Designing a minibinder for an archaeal NusA-like factor

The target, an archaeal NusA-like transcription termination signal-binding factor (possibly one domain of it): MTLLITNDTLALVSALEKISNARVIECIDSEKELIYIVQEGDARLAIGKNGENAKRLSRDAGKNVQIVEISEDPVKFVKNYIGNRMDYSVELKESSIIITTDDYNKGRIIGKGGTKVKILGSLLKRHYNLQVKVN

The starting binder, 86 residues long: NSEEEGALRFRIRSRRSGDRLTAEVEGESGSIPALVYQALRYIVELQFRAMAASGAEEAEEEVTVPASPRAKERLMRRLERELAAQ

The predicted pose of the binder on its target:
Amino acid sequence: MTLLITNDTLALVSALEKISNARVIECIDSEKELIYIVQEGDARLAIGKNGENAKRLSRDAGKNVQIVEISEDPVKFVKNYIGNRMDYSVELKESSIIITTDDYNKGRIIGKGGTKVKILGSLLKRHYNLQVKVN
Amino acid sequence: NSEEEGALRFRIRSRRSGDRLTAEVEGESGSIPALVYQALRYIVELQFRAMAASGAEEAEEEVTVPASPRAKERLMRRLERELAAQ
């Protein structure tokens, strides 16, 4: 498999590491948000007291910041990514994560232009060798 | 080499194009566990710093991330020290 890492990506990771004691895995820079993947258990360190670290990074980048914990369990990782503000189920079948939800929430999970699900798919492939499907 | 049991091997090829440094990391595995990814990120950061210091426009390195948790932790601590020294 082949992975690309750039100095821009490293700079984004460093920005969070310098203001927190969180163990940062990677940062994905999308048009709408920065998505930081951190070690399991480190989300509170990354976010900071009263969200101060996340707020600072958001102001500096001019976009929303999302902090997501990695997990040994890919189902838990997907739940960390999507969050708990909508109803859906997640199951692992063969080499695929299957997300099942209603038509309204499906659009929210997929994101504008499919961006959110594409990012999730790349993370699942990169760290777990899994594909993603939204039903 | 005896540290090879269960270790993950990667080839890191980096290049400069203007102000952009890009590392292509090729490995034998279909995926990269998060801790291994973190180690690779630190190694790439050190390689980028070396390229900047030398003016090199290309670099290539083969690295092994050990399977043993203890050996992996020693690697991470060494990399963190090297990054902090600069």

The binder's second strand pairs with the target's first, from Met1 to Asn7. The binder's first helix lies across target Leu10, Val13, Glu17 and Ile25, while the connecting loop reaches target Arg126 through Asn129. All structures and effects on binding described here come from computation, not experiment. Each candidate places substitutions in the binder and is compared with the best design so far, initially the starting one.

1. Q: Binder Gly27 forms a backbone hydrogen bond with target Met1, and Ser31 rests against target Tyr128 and Asn129. What does Gly27Lys + Ser31Gln do?
A: The candidate ranks worse. Lys27 keeps the bond, but Gln31 only grazes Tyr128, and binder Ile32 loses its hold on target Leu3 and its bond to His127. A loosened loop may be responsible.

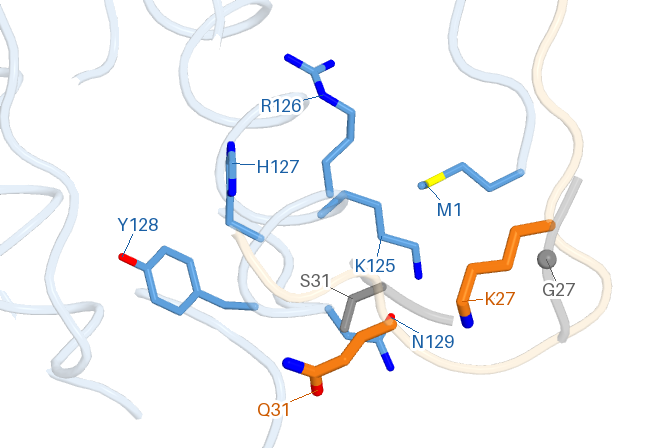
Ser31Gln + Gly27Lys near target Met1 and Lys125 through Asn129, with old side chains gray, new ones orange and target residues blue. Each close-up shows one of several predicted models, with close polar atoms joined by dashes; the discussion ignores those that don't recur across predictions.

2. Q: Binder Glu26 touches target Thr2, while Leu35 has no steady partner. How does Glu26Lys + Leu35Met fare?
A: It ranks worse. Lys26 still meets Thr2 and Met35 finds no partner, so the local contacts explain little. Elsewhere some slip, including binder Ile32's bond to target His127.

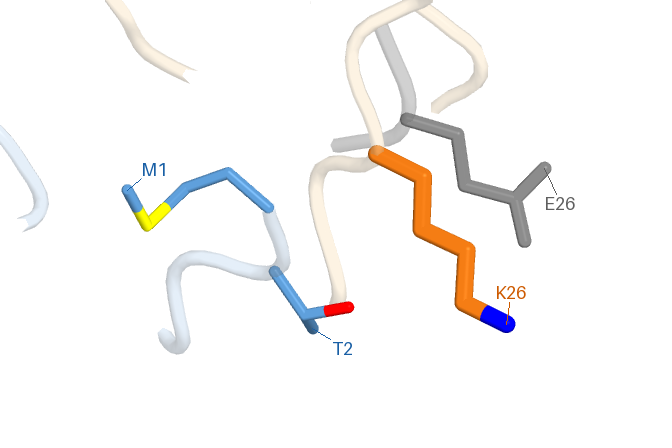
Glu26Lys beside target Met1 and Thr2.

3. Q: What about Gly27Ser + Leu35Val + Tyr42Leu, where Gly27 bonds to target Met1, Leu35 lacks a partner and Tyr42 brushes target Glu17?
A: The ranking hardly moves, and the starting design stays. Ser27 preserves the backbone bond, while Val35 and Leu42 make no lasting contact. Binder Tyr37 gains a hydrogen bond to target Arg126, perhaps offsetting contacts lost in the loop.

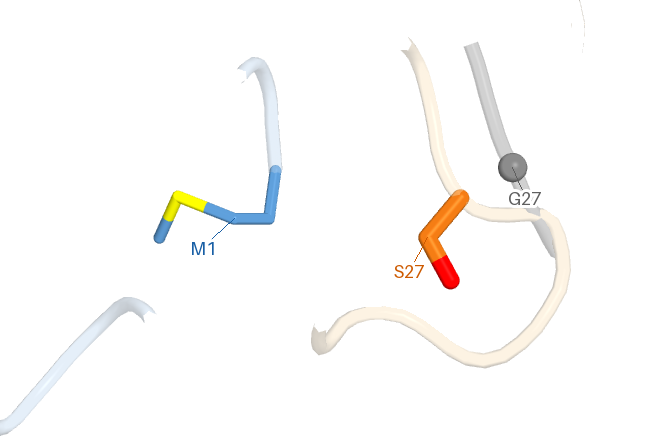
Gly27Ser beside target Met1.

4. Q: On the binder's strand, Glu24 lies against target Leu4 and Glu26 against Thr2. Does Glu24Leu + Glu26Arg matter?
A: It ranks about the same and is not kept. Leu24 meets Thr2, and Arg26 skims target Met1 and Thr2. Strand pairing uses backbone atoms, which may explain the tolerance.

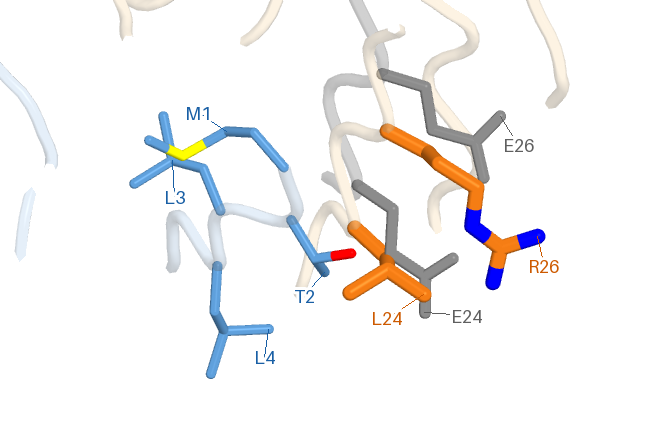
Glu24Leu + Glu26Arg opposite target Met1 through Leu4.

5. Q: Binder Gly30 brushes target Met1, Lys125 and Asn129. Ile32 contacts target Met1 and Leu3 and bonds to Arg126 and His127, while Gln38 touches target Ile25. What follows from Gly30Leu + Ile32Gly + Gln38Arg?
A: This ranks better and becomes the best design so far. Leu30 and Gly32 touch the target only lightly, but Arg38 forms a salt bridge with target Glu17, and binder Ala34 shifts onto target Arg23 and Gln39. The charge pair or a reshaped loop could be helping; their effects cannot be separated.

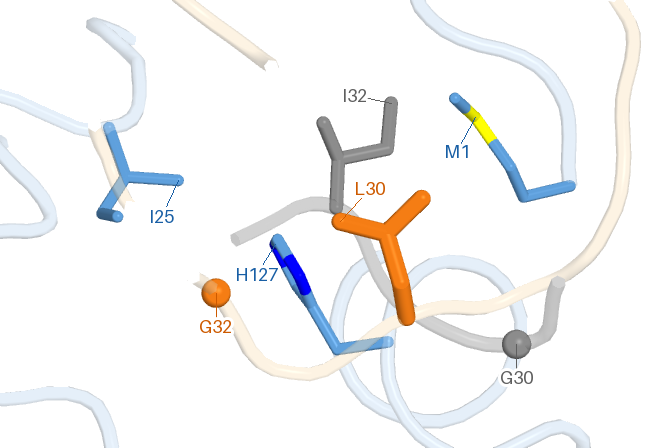
Ile32Gly + Gly30Leu near target Met1, Ile25 and His127, with the old binder overlaid on the new pose.

6. Q: Binder Glu24 touches target Leu4, and Glu28 has no steady contact. How does Glu24Leu + Glu28Trp compare?
A: The pair ranks worse. Leu24 reaches target Thr2 and Leu4, and Trp28 reaches Leu3, but binder Ala34 leaves target Gln39 and Tyr37 loses a bond to target His127. Since Leu24 is tolerated in candidate 4, the bulky tryptophan is the likelier cause.

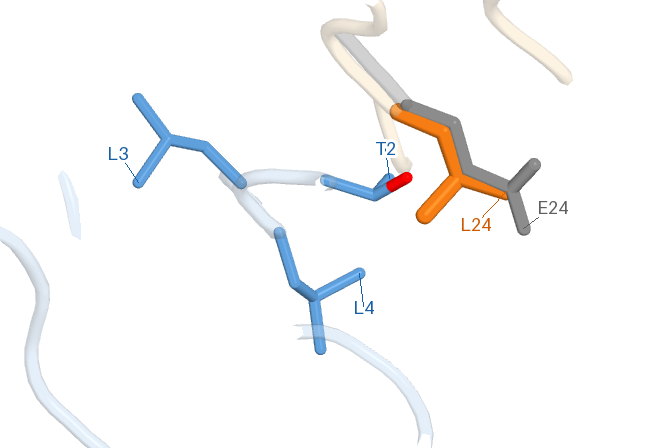
Glu24Leu near target Thr2, Leu3 and Leu4, with the old binder overlaid on the new pose.

7. Q: Binder Ser29 hydrogen-bonds to the backbone of target Lys125 and Arg126. What happens with Ser29Phe?
A: The design ranks better, and Phe29 is carried forward. Its ring settles against target Met1, Thr2, Leu3 and Arg126. Covering this largely nonpolar patch probably outweighs the lost bonds, which water can replace.

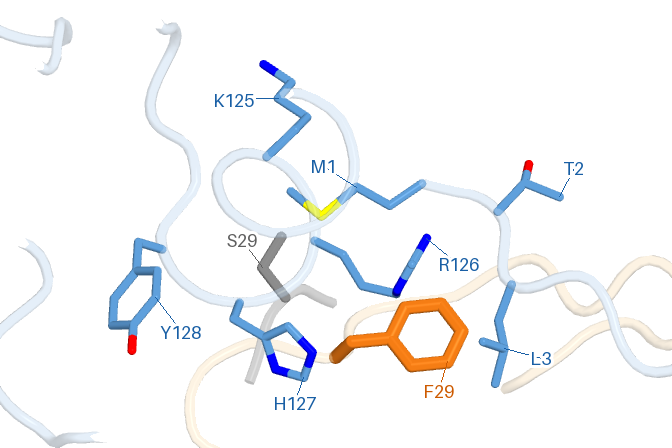
Ser29Phe among target Met1 through Leu3 and Lys125 through Tyr128.

8. Q: Binder Arg20 forms a salt bridge with target Asp8, and Phe29 covers the patch around target Leu3. What comes of Arg20Lys + Phe29Asp?
A: It ranks far worse. Lys20 retains the bridge, whereas Asp29 has no steady contact. A small charged group suits nonpolar surface poorly, making Asp29 the likely cause.

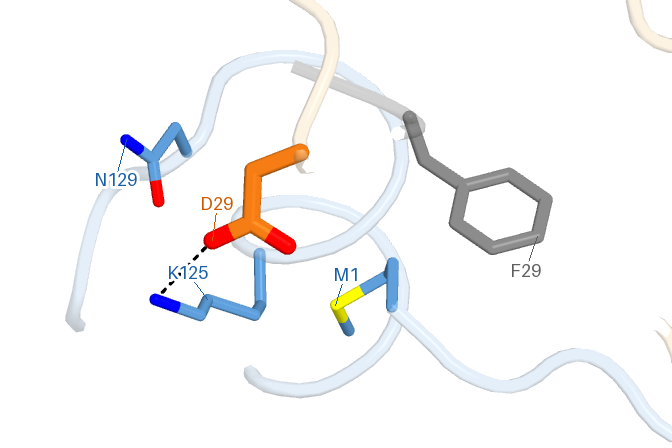
Phe29Asp near target Met1, Lys125 and Asn129, with the old binder overlaid on the new pose.

9. Q: How does Phe29Leu fare against target Met1, Thr2, Leu3 and Arg126, the ring's partners?
A: Leucine ranks worse. It keeps Met1, Leu3 and Arg126 but misses Thr2. Being hydrophobic seems insufficient here; the broader ring probably fits more fully.

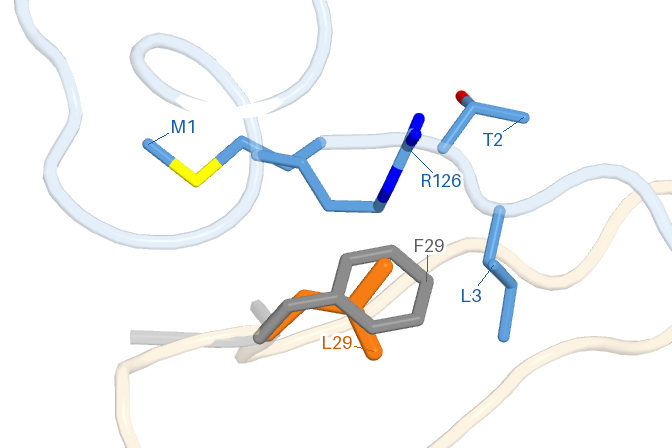
Phe29Leu beside target Met1, Thr2, Leu3 and Arg126.

10. Q: Binder Phe29 covers the same patch, and Arg38 and Arg41 both pair with target Glu17. Arg41 also lies against target Leu10 and Val13 and bonds to the backbone of Val24 and Ile25. What does Phe29Met + Arg38Glu + Arg41Glu do?
A: The result ranks far worse. Met29 moves to target Asn129, Glu38 pairs with target Arg23, and Glu41 keeps only Leu10. Placing acids near Glu17 and vacating the patch plausibly both hurt.

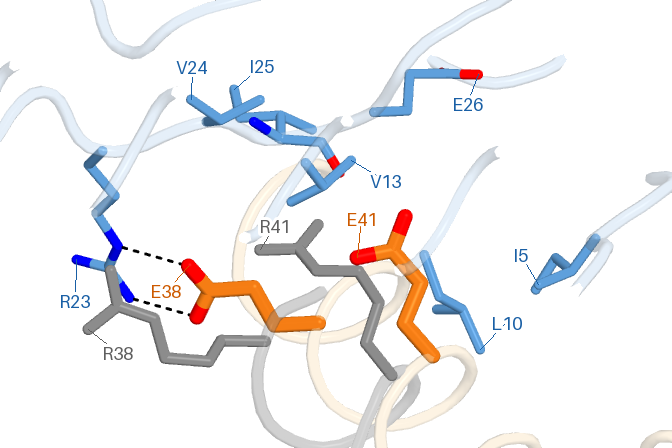
Arg41Glu + Arg38Glu near target Leu10, Val13 and Arg23 through Glu26.

11. Q: Binder Tyr37 contacts target Leu3, Ile25 and His127, also hydrogen-bonding to the histidine. What is the effect of Tyr37Phe?
A: The ranking is essentially unchanged, and tyrosine stays. Phe37 keeps the packing without the bond, suggesting that the hydroxyl adds little.

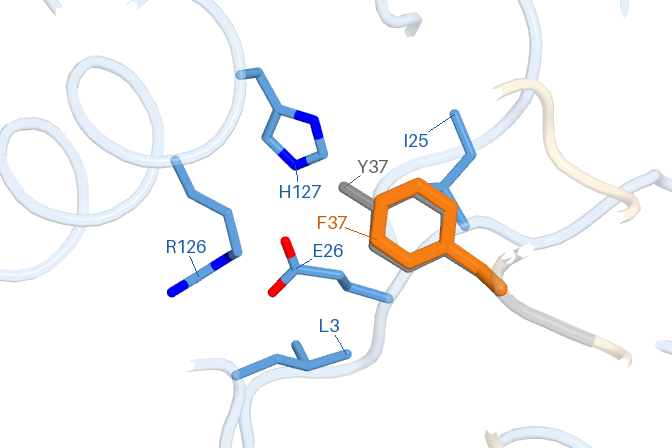
Tyr37Phe among target Leu3, Ile25, Glu26, Arg126 and His127.

12. Q: Binder Phe29 covers the target's Leu3 patch, Arg41 links target Glu17, Val24 and Ile25, and Val44 touches target Ile5. Where does Phe29Leu + Arg41Gln + Val44Ala land?
A: It ranks far worse. Leu29 holds only target Met1, though Ala44 still meets Ile5. Gln41 touches target Ile5 and Leu10 and bonds to Ile25, but loses Glu17, Val13 and Val24. That loss probably compounds the known cost of Leu29.

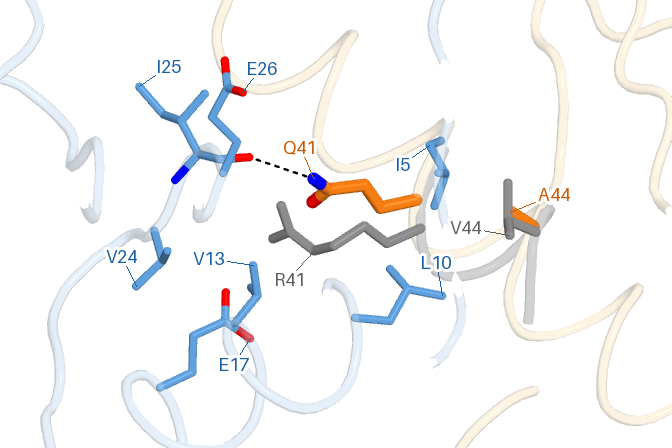
Arg41Gln + Val44Ala near target Ile5, Leu10, Val13, Glu17, Val24 and Ile25.

13. Q: Binder Arg38 forms a salt bridge with target Glu17. What does Arg38Leu change?
A: This candidate ranks worse. Leu38 leans on target Arg23 instead, and binder Phe29 slips off target Thr2 and Leu3. A positive charge near Glu17 appears more useful than the new packing.

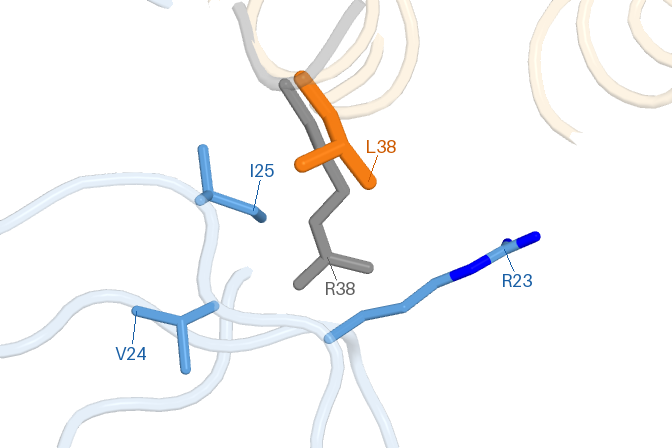
Arg38Leu near target Arg23, Val24 and Ile25, with the old binder overlaid on the new pose.

14. Q: Binder Leu21 touches and backbone-bonds to target Asn7, while Arg41 pairs with target Glu17 and bonds to Val24 and Ile25. How does Leu21Phe + Arg41Gln perform?
A: It ranks far worse. Phe21 preserves the Asn7 contacts, but Gln41 retains only target Leu10 and Ile25. Shorter and uncharged, glutamine cannot reproduce arginine's network, the likeliest explanation even though this substitution is not tested alone.

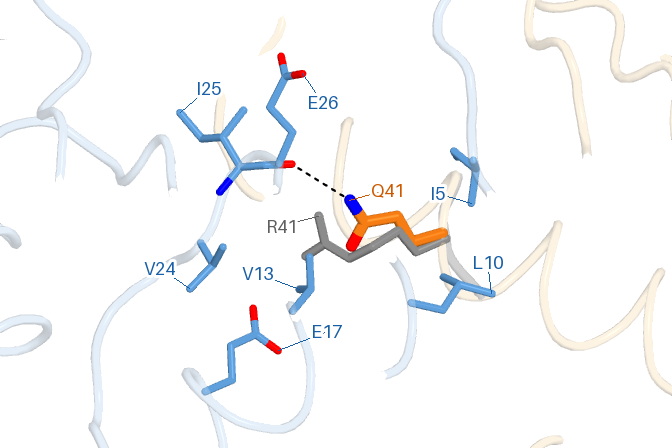
Arg41Gln near target Leu10, Val13, Glu17, Val24 and Ile25.

15. Q: Binder Arg20 pairs with target Asp8. What does Arg20His bring?
A: It ranks about level, and arginine stays. His20 merely brushes target Asn7 and Asp8. The lost salt bridge seems to contribute little, perhaps because water screens it.

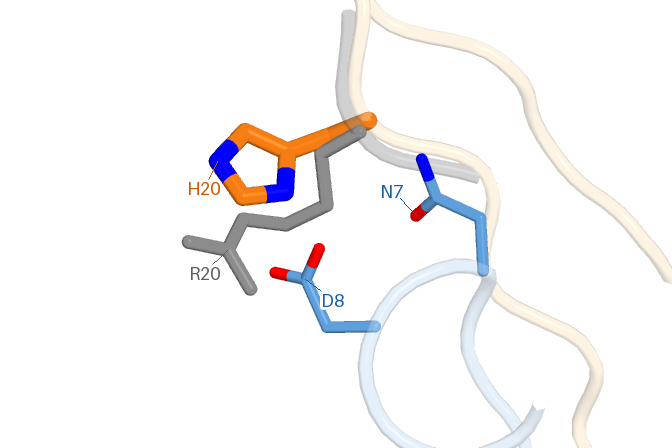
Arg20His beside target Asn7 and Asp8.

16. Q: The backbone of binder Asp19 hydrogen-bonds to target Asn7. How does Asp19Tyr compare?
A: Tyrosine ranks worse. The bond survives, so the contacts do not explain the drop.

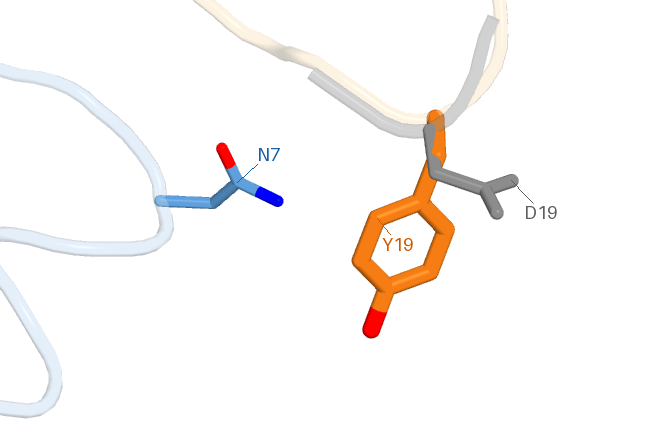
Asp19Tyr beside target Asn7.

17. Q: Binder Arg38 pairs with target Glu17, and Glu45 grazes target Leu10. What results from Arg38Lys + Glu45Arg?
A: Together they rank better, giving a new best design so far. Lys38 stays positive but only brushes Glu17, so that salt bridge is evidently dispensable. Arg45 lies against Leu10. Its long side chain and the added positive charge may help, though neither substitution is isolated.

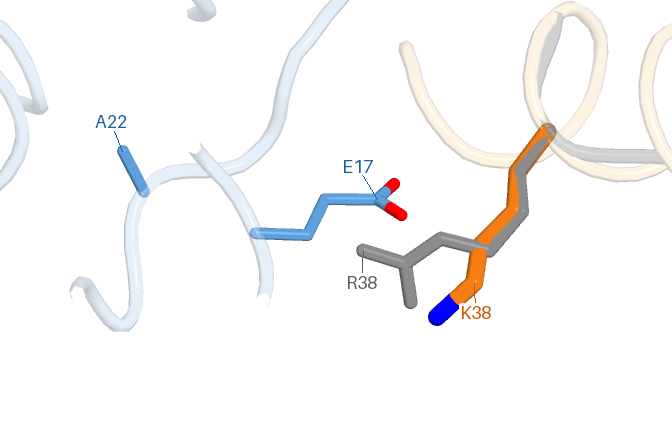
Arg38Lys near target Glu17 and Ala22.

18. Q: Binder Asp19 bonds to target Asn7, Arg20 pairs with target Asp8, and Ala23 backbone-bonds to target Ile5. What about Asp19Gly + Arg20Leu + Ala23Ser?
A: There is no clear change in rank, and none is kept. Gly19 and Leu20 make only glancing contacts, while Ser23 maintains the strand pairing. The polar contacts at this end appear expendable.

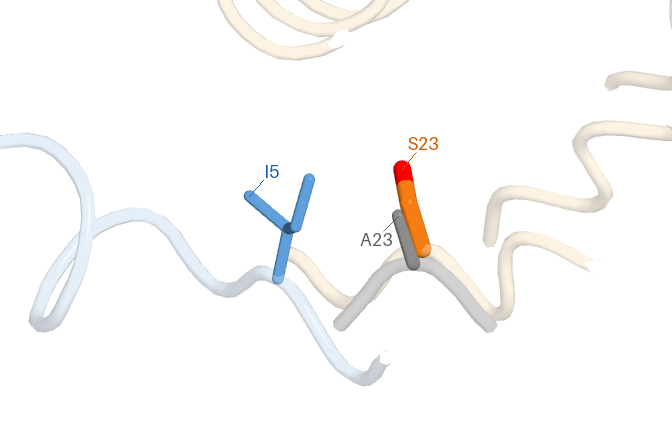
Ala23Ser beside target Ile5.

19. Q: Binder Ala23 and Val25 pair with target Ile5 and Leu3, Val25 also using its side chain, and Leu30 now rests on target His127, Tyr128 and Asn129. What does Ala23Ile + Val25Arg + Leu30Val do?
A: It ranks far worse, and no reliable bound arrangement emerges. Extra bulk and charge may disrupt the paired strands, but without trustworthy contacts that remains a guess.

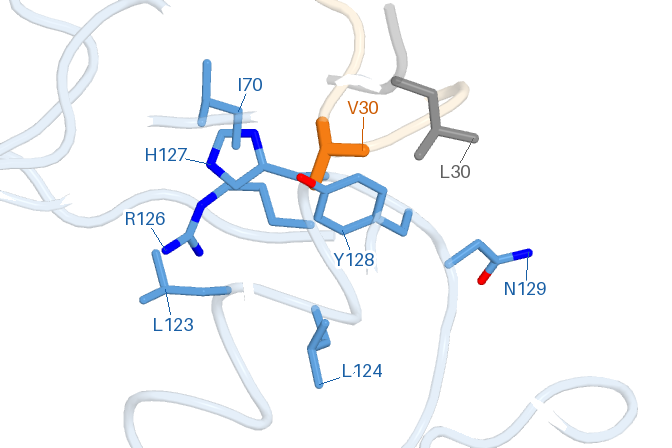
Leu30Val near target Ile70, Leu123, Leu124 and Arg126 through Asn129, with the variant overlaid on the earlier design's pose.

The best design overall is candidate 17, which differs from the start by Ser29Phe + Gly30Leu + Ile32Gly + Gln38Lys + Glu45Arg. It ranks far better than the start, and its predicted interface is confident.

The final sequence: NSEEEGALRFRIRSRRSGDRLTAEVEGEFLSGPALVYKALRYIVRLQFRAMAASGAEEAEEEVTVPASPRAKERLMRRLERELAAQ

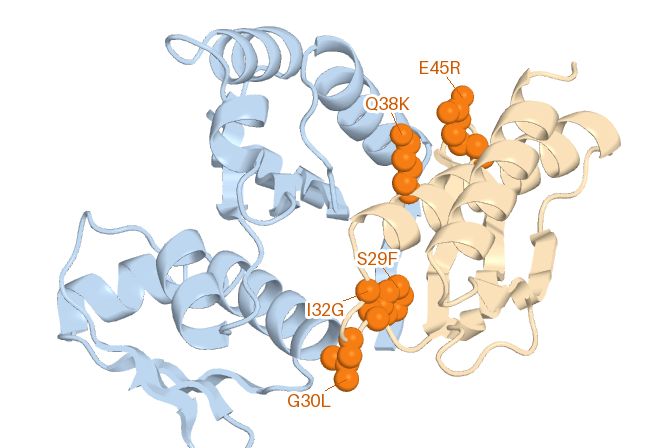
The final complex, with the target pale blue, the binder pale orange and side chains that differ from the start as orange spheres.

For this target, the predictions favor a strand whose backbone, at binder positions 21, 23, 25 and 27, pairs with target Asn7, Ile5, Leu3 and Met1. In the loop they favor phenylalanine at 29, over target Met1, Leu3 and Arg126, with Leu30 against target His127 through Asn129.

Along the binder's helix, they favor an aromatic ring at 37, Arg41 linking target Glu17 to the backbone of Val24 and Ile25, and positive side chains at 38 and probably 45. Binder Val44 and Phe48 complete the nonpolar cover over target Ile5 and Leu10, while position 20 tolerates variety.

The predictions argue against smaller or charged residues at binder position 29, replacing Arg41, leucine at 38 and tyrosine at 19. On evidence from combined substitutions only, they also discourage acids facing target Glu17, tryptophan at binder position 28, and bulk or charge at 23 and 25.